Designing a minibinder against a polyketide cyclase

The target is a polyketide cyclase from an unclassified Saccharospirillum, possibly a single domain of it: MKYSVHVDIKRPRDEVVELFDNPDHLPTWQPDLIELEPIAGIPGQPDSQVRLVYRMGKREMEMIETVLERHLPERIAMRFETSGMSNQMVNRFEDLGGSTRWHADNEFIGTGWMKLMTWFLPGAFRKESLKTMRRFKKFVESRSPDER

The starting design is a 94-residue minibinder: DEERERILRRFRRFFKRIKRRVLKNPDLLDEALENLEGMTPEEFEEGPGEEVYEILRRIRRRTRREGESLEDVLDDEAEMAEEGLRVALILAGV

In silico complex, binder last:
Amino acid sequence: MKYSVHVDIKRPRDEVVELFDNPDHLPTWQPDLIELEPIAGIPGQPDSQVRLVYRMGKREMEMIETVLERHLPERIAMRFETSGMSNQMVNRFEDLGGSTRWHADNEFIGTGWMKLMTWFLPGAFRKESLKTMRRFKKFVESRSPDER
Amino acid sequence: DEERERILRRFRRFFKRIKRRVLKNPDLLDEALENLEGMTPEEFEEGPGEEVYEILRRIRRRTRREGESLEDVLDDEAEMAEEGLRVALILAGV
């Protein structure tokens, strides 16, 4: 299943990308992230891998993030993998002249019930993506220029 | 989290309704399998037919060949489906 979402952020692209590319900020806009552990390669560079642990109700979900391509400030592509499913994501940053349009292009690959759910509930997946993206937008837009 | 749990609760209620229908009329499973087996490749490719077919075939095997109760098998499938939905929603929100 493939889908794309976007948000507009009222900040220059270089500022948006600098904040996006800094893993120290991830817990601020991804509050369910419990652990982030680099496990291979140079962090942020192509082929690097990071182990991520997210809160899943009363349980935890582990996934591996692999950076596929890095062409910032324009785009960065990664793949998130867990047992039975993956999301291949391309993050694109469009310069609107003083503001930024962040596009996330998602491709879900899975089997069984996981694949069936992506077929029947595509609106739910778009909502989850947009929720995270709006948290990032709020984080970026709430910062004063002096806090950089 | 709250939105995600709301979706999961709706799914849980939906599955309970399906489970009740299937328990009252187990022939629905065989009818569904026959319908999927009778589809042309073009009809099958237009929807989620392969995934549905594999799930239904697994339910039939466990109840017929392995002698498990239909209710227990359906409960196991519900747990797998809920887990699959939860995993997929988390992957969407990374």

The site is largely hydrophobic. The end of the binder's fifth helix lies against target strands carrying Tyr54, Met61, Met63, Phe80, Met85 and Phe108. Binder helices 1, 4 and 5 meet a mostly helical stretch of the target from Trp113 to Thr132, and charged residues line the rim. All structures and binding effects here come from computation, not from experiment. Each design is compared with the parent sequence, meaning the best one so far.

1. What does V52H+E77M do, given that binder Val52 in helix 4 rests on target Leu116 and binder Glu77 in helix 5 hydrogen bonds to target Trp113? The design is predicted to bind worse, and neither substitution is kept. His52 still meets Leu116, but Met77 only grazes Trp113. Losing the hydrogen bond and placing a polar ring against a leucine could each be costly, and the pair does not separate them.

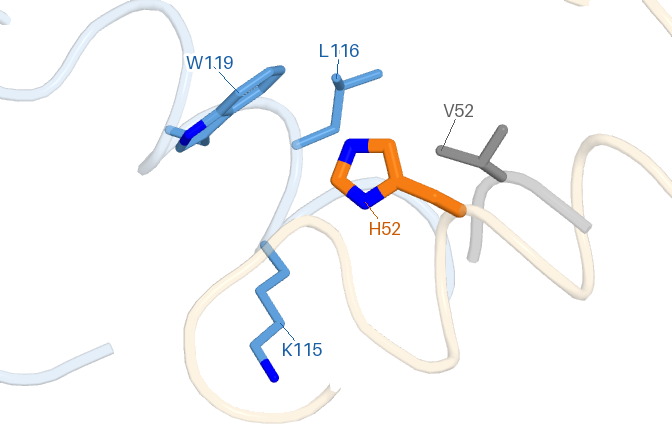
V52H beside target Lys115, Leu116 and Trp119, with the old side chain gray, the new one orange and target residues blue. Only one of the repeated predictions is pictured each time, with dashes for its possible hydrogen bonds; the description keeps to bonds found in a majority of the models.

2. Binder Gly93, at the end of helix 5, makes a backbone hydrogen bond to target Thr132; how does G93W compare? It scores below the parent sequence. Trp93 keeps that bond but finds no steady packing partner, and binder Leu91 loses touch with target Met61. The large ring may unsettle the helix tip while offering nothing in return.

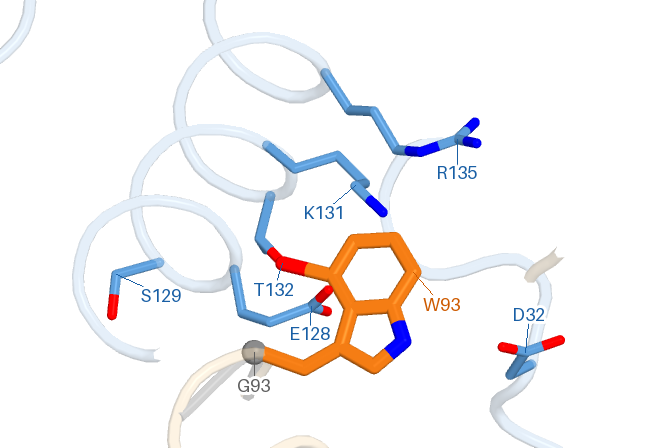
G93W near target Asp32, Glu128, Lys131 and Thr132.

3. Next door, binder Ala92 lies against target Phe108 and Phe125 and hydrogen bonds through its backbone to Ser129, so what follows from A92V? Computed binding stays about level, and alanine remains. Val92 keeps these contacts and also reaches target Asn87 and Glu128, while binder Leu91 loses its backbone hydrogen bond to Asn87. The gains and losses may cancel.

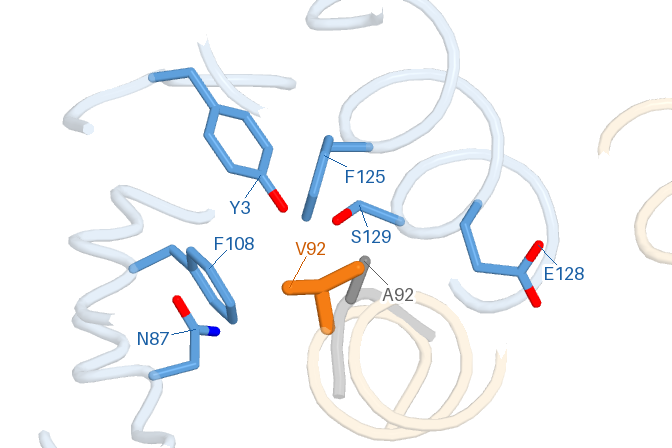
A92V among target Asn87, Phe108, Phe125, Glu128 and Ser129.

4. How does L89Y fare, replacing a helix 5 leucine that touches target Ala124, Phe125 and Glu128? It ranks about the same and is not adopted. Tyr89 holds Phe125 and Glu128 but leaves Ala124, and binder Arg4 loses its salt bridges to target Asp32 and Glu128. The position seems to have room for a ring without rewarding one.

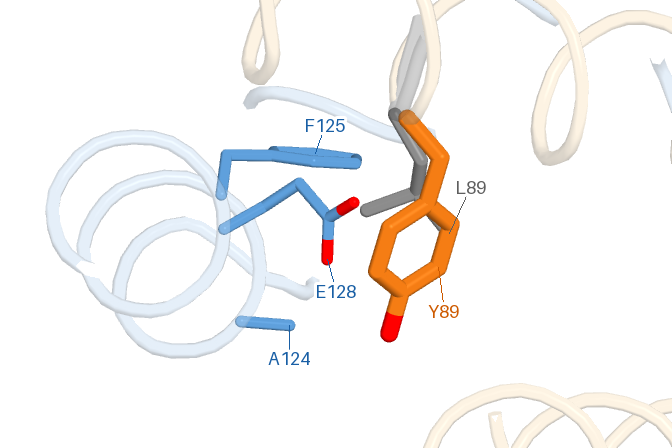
L89Y against target Ala124, Phe125 and Glu128.

5. Binder Arg4 in helix 1 forms salt bridges with target Asp32 and Glu128, close to the like charge of Lys131; what is the effect of R4H? Predicted binding hardly moves, so arginine stays. His4 lies against Glu128 and hydrogen bonds to it. Giving up the salt bridges may be offset by this bond and by less repulsion from Lys131, and exposed ion pairs often contribute little anyway.

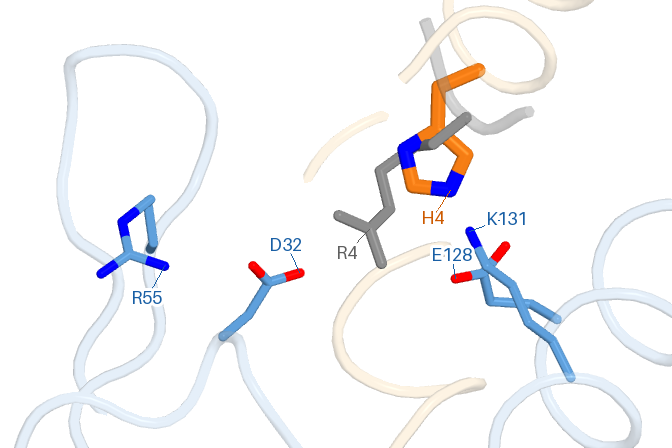
R4H near target Asp32, Glu128 and Lys131.

6. What happens with F15Y, where the binder's helix 1 phenylalanine leans on target Trp113? The design scores level with the parent sequence, which is retained. Tyr15 leans on the same tryptophan, and its hydroxyl gains no hydrogen bond to the target. Either aromatic ring appears to serve.

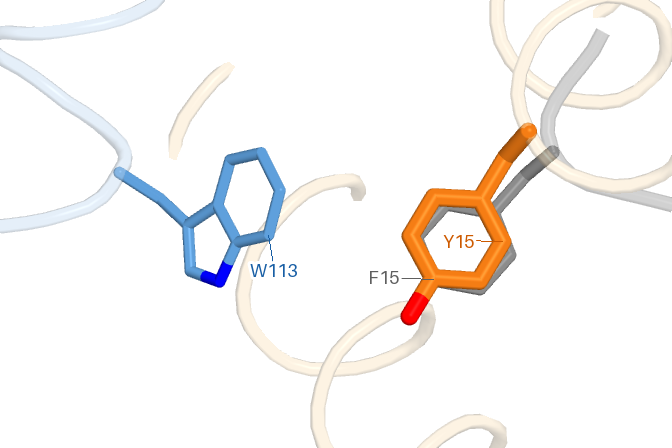
F15Y next to target Trp113.

7. In helix 5, binder Ala81 touches target Trp113, while binder Leu91 nestles among target Met61, Met63, Phe80, Met85, Ser86 and Phe108; what comes of A81L+L91R? The result is a large predicted loss, and the design is dropped. The complex cannot be modelled reliably, so there are no new contacts to read. Burying a charge in a hydrophobic pocket is a plausible cause, though this pair alone cannot rule out crowding by Leu81.

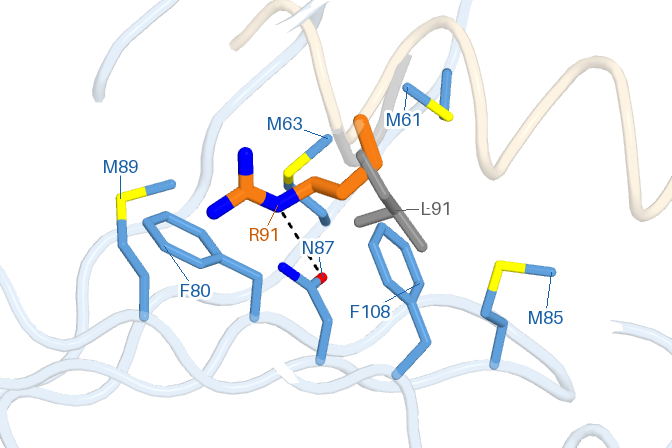
L91R with target Met61, Met63, Phe80, Met85 and Phe108.

8. What about A81L alone, again replacing the alanine that touches target Trp113? It ranks alongside the parent sequence and is not kept. Leu81 only brushes target Trp113 and Leu116, and binder Phe15 slips off Trp113, so the extra bulk seems to buy little. Because leucine is tolerated here, Arg91 is the likely source of the previous design's large predicted loss.

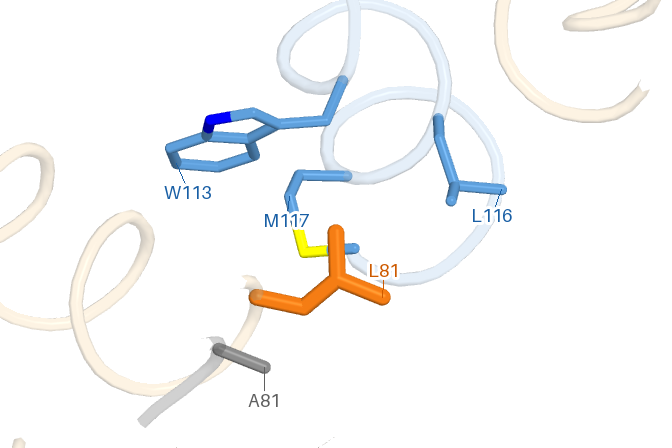
A81L beside target Trp113, Leu116 and Met117.

9. Binder Gly84, within helix 5, makes only glancing contact with target Met114, so how does G84A perform? Computed binding goes up, and this design becomes the parent sequence. The new methyl group sits against both target Trp113 and Met114. It probably fills a small hydrophobic gap, and alanine's greater helix propensity may also steady the helix that carries much of the interface.

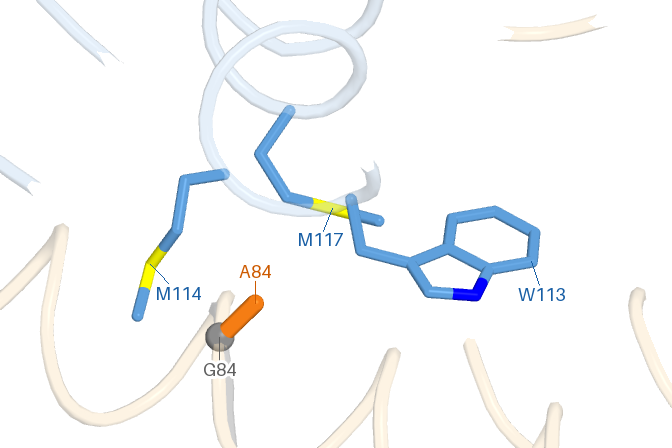
G84A next to target Trp113, Met114 and Met117.

10. In this parent sequence, binder Ile7 of helix 1 touches target Ala124; what does I7R bring? There is no clear predicted change, and isoleucine stays. Arg7 still touches Ala124, but its charge comes near target Lys127, which loses its salt bridge with binder Glu3. That these changes matter so little suggests a forgiving edge of the interface.

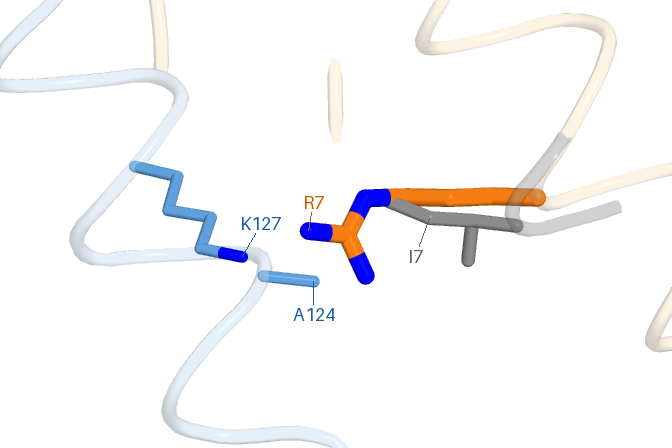
I7R near target Ala124 and Lys127.

11. What results from E54R, a charge reversal at a helix 4 position with no lasting contact to the target? The design is predicted to bind better and becomes the parent sequence, carrying G84A with it. Arg54 makes no lasting contact either. Nearby, binder Glu51 exchanges its salt bridge with target Lys115 for a hydrogen bond to the backbone of target Gly112. The benefit may be indirect, through that rearrangement or the binder's own charge balance, but the contacts do not settle it.

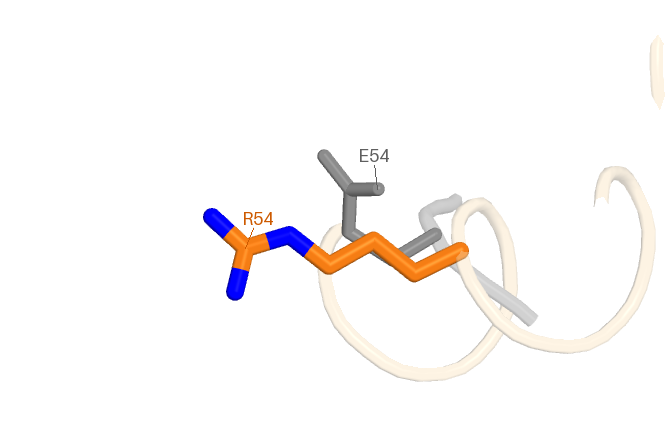
E54R, with no target residue close enough to be drawn.

12. Binder Glu45 in helix 3 also has no steady partner on the target; how does E45R compare? It scores about the same, so glutamate is retained. Arg45 likewise stays clear of the target, and the interface is unchanged. Added positive charge alone therefore seems an unlikely explanation for the predicted gain at position 54.

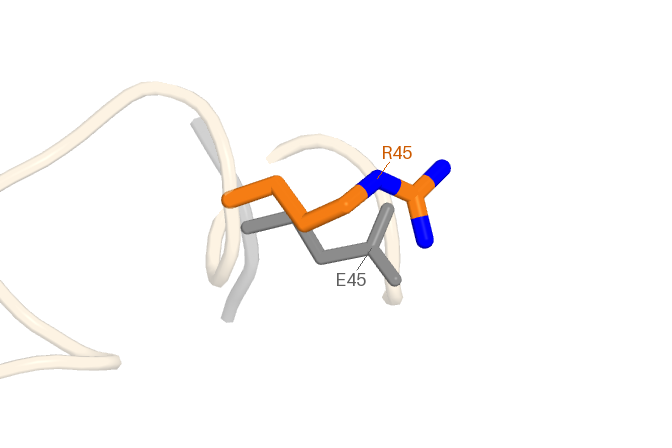
E45R, which has no target residue near enough to show.

13. What is the result of I55W, where the binder's helix 4 isoleucine rests against target Trp113? The design ranks far worse and is discarded. Trp55 still meets Trp113, and the contacts offer little explanation for so large a drop. One possibility is that the bulky ring fits poorly where several binder helices gather around the target's tryptophan.

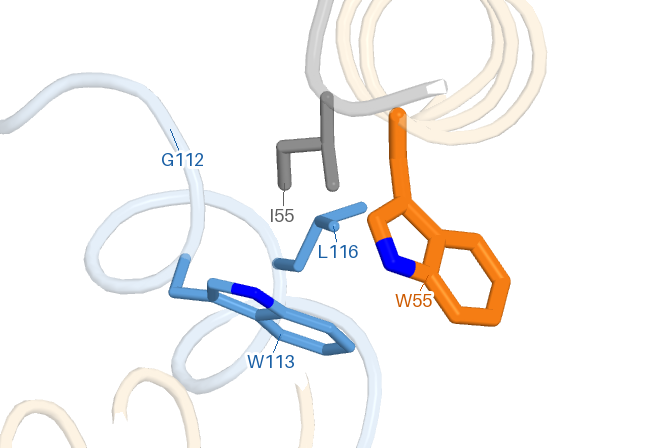
I55W beside target Gly112, Trp113 and Leu116.

14. Binder Gly49 in helix 4 has no steady target contact, and binder Leu91 now touches target Met63, Phe80, Met85 and Phe108; how does G49A+L91M do? This is a predicted gain, and both substitutions join the parent sequence. Ala49 stays off the target. Met91 keeps Phe80 and Met85 but trades Met63 and Phe108 for Met61, Thr82 and Ser86, while binder Ala92 picks up target Glu128. Flexible, uncharged methionine may suit the pocket, and alanine may stabilize helix 4, but neither is tested alone, so the credit belongs to the pair.

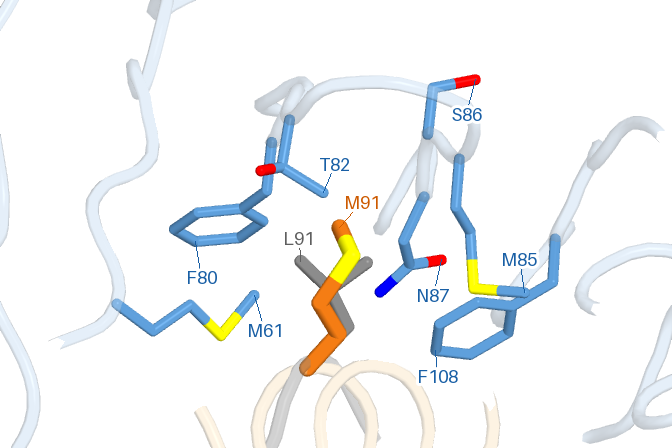
L91M among target Met61, Phe80, Thr82, Met85 and Ser86.

15. What does E51M do, given that binder Glu51 in helix 4 hydrogen bonds to the backbone of target Gly112 and lies along Lys115 and Leu116? Computed binding goes down, and glutamate is kept. Met51 touches all three target residues but cannot replace the hydrogen bond, and binder Ala92 loses contact with target Glu128. Nonpolar contact appears to be a poor substitute for the carboxylate here.

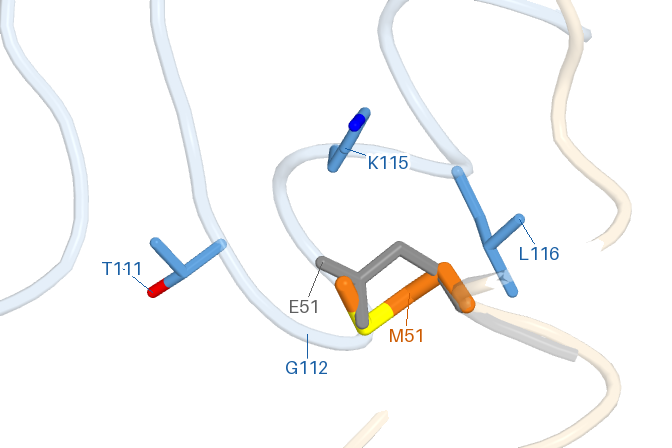
E51M near target Gly112, Lys115 and Leu116.

16. How does E51Y fare in place of the same glutamate, with its bond to target Gly112 and its contacts with Lys115 and Leu116? It scores below the parent sequence, which stands. Tyr51 lies against Lys115 and Leu116, but its hydroxyl does not take over the hydrogen bond, and binder Ala92 again leaves target Glu128. Both replacements remove that bond and a negative charge beside a lysine, so either feature may be what favors glutamate.

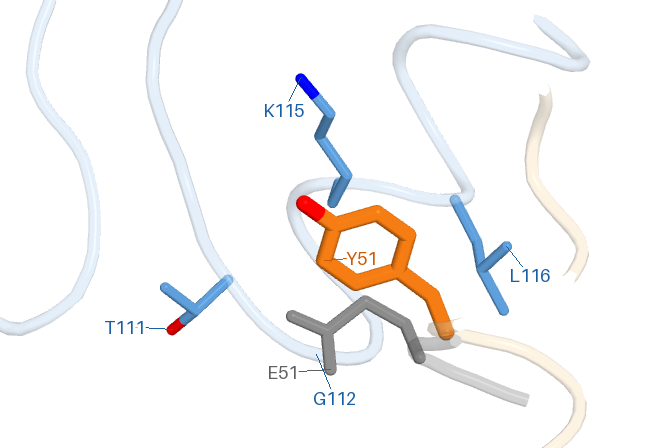
E51Y next to target Gly112, Lys115 and Leu116.

The best design overall is design 14, which carries G49A+E54R+G84A+L91M and is predicted to bind far better than the starting design, with a confidently modelled interface: DEERERILRRFRRFFKRIKRRVLKNPDLLDEALENLEGMTPEEFEEGPAEEVYRILRRIRRRTRREGESLEDVLDDEAEMAEEALRVALIMAGV

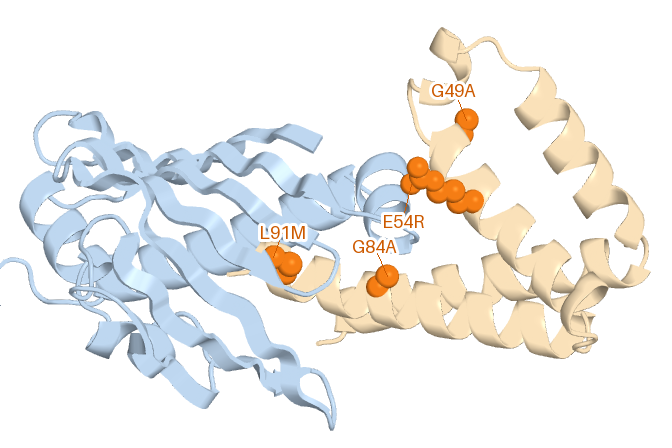
The whole final complex, with the target pale blue, the binder pale orange and the side chains that differ from the start as orange spheres.

For this target, the predictions favor a binder whose fifth helix presents a mostly hydrophobic face from position 84 to 94. Position 91 needs a nonpolar side chain for the pocket around target Met61, Phe80 and Met85, with methionine favored in combination with Ala49. Alanine at 84 suits the space beside target Trp113 and Met114, and glycine is preferred to tryptophan at 93. Binder Leu85, Val87, Ala88, Ile90 and Val94 complete this face, although they are not varied here.

Around target Trp113 and Leu116, the predictions favor keeping binder Ile55, an aromatic ring at 15, and Val52 together with Glu77. Glutamate is preferred at 51, where it can reach the backbone of target Gly112, and arginine at 54 appears to help indirectly. The substitutions tried at binder positions 4, 7, 45, 81, 89 and 92 make little predicted difference on their own. The changes to avoid are arginine in the pocket at 91, tryptophan at 55 or 93, and methionine or tyrosine in place of Glu51.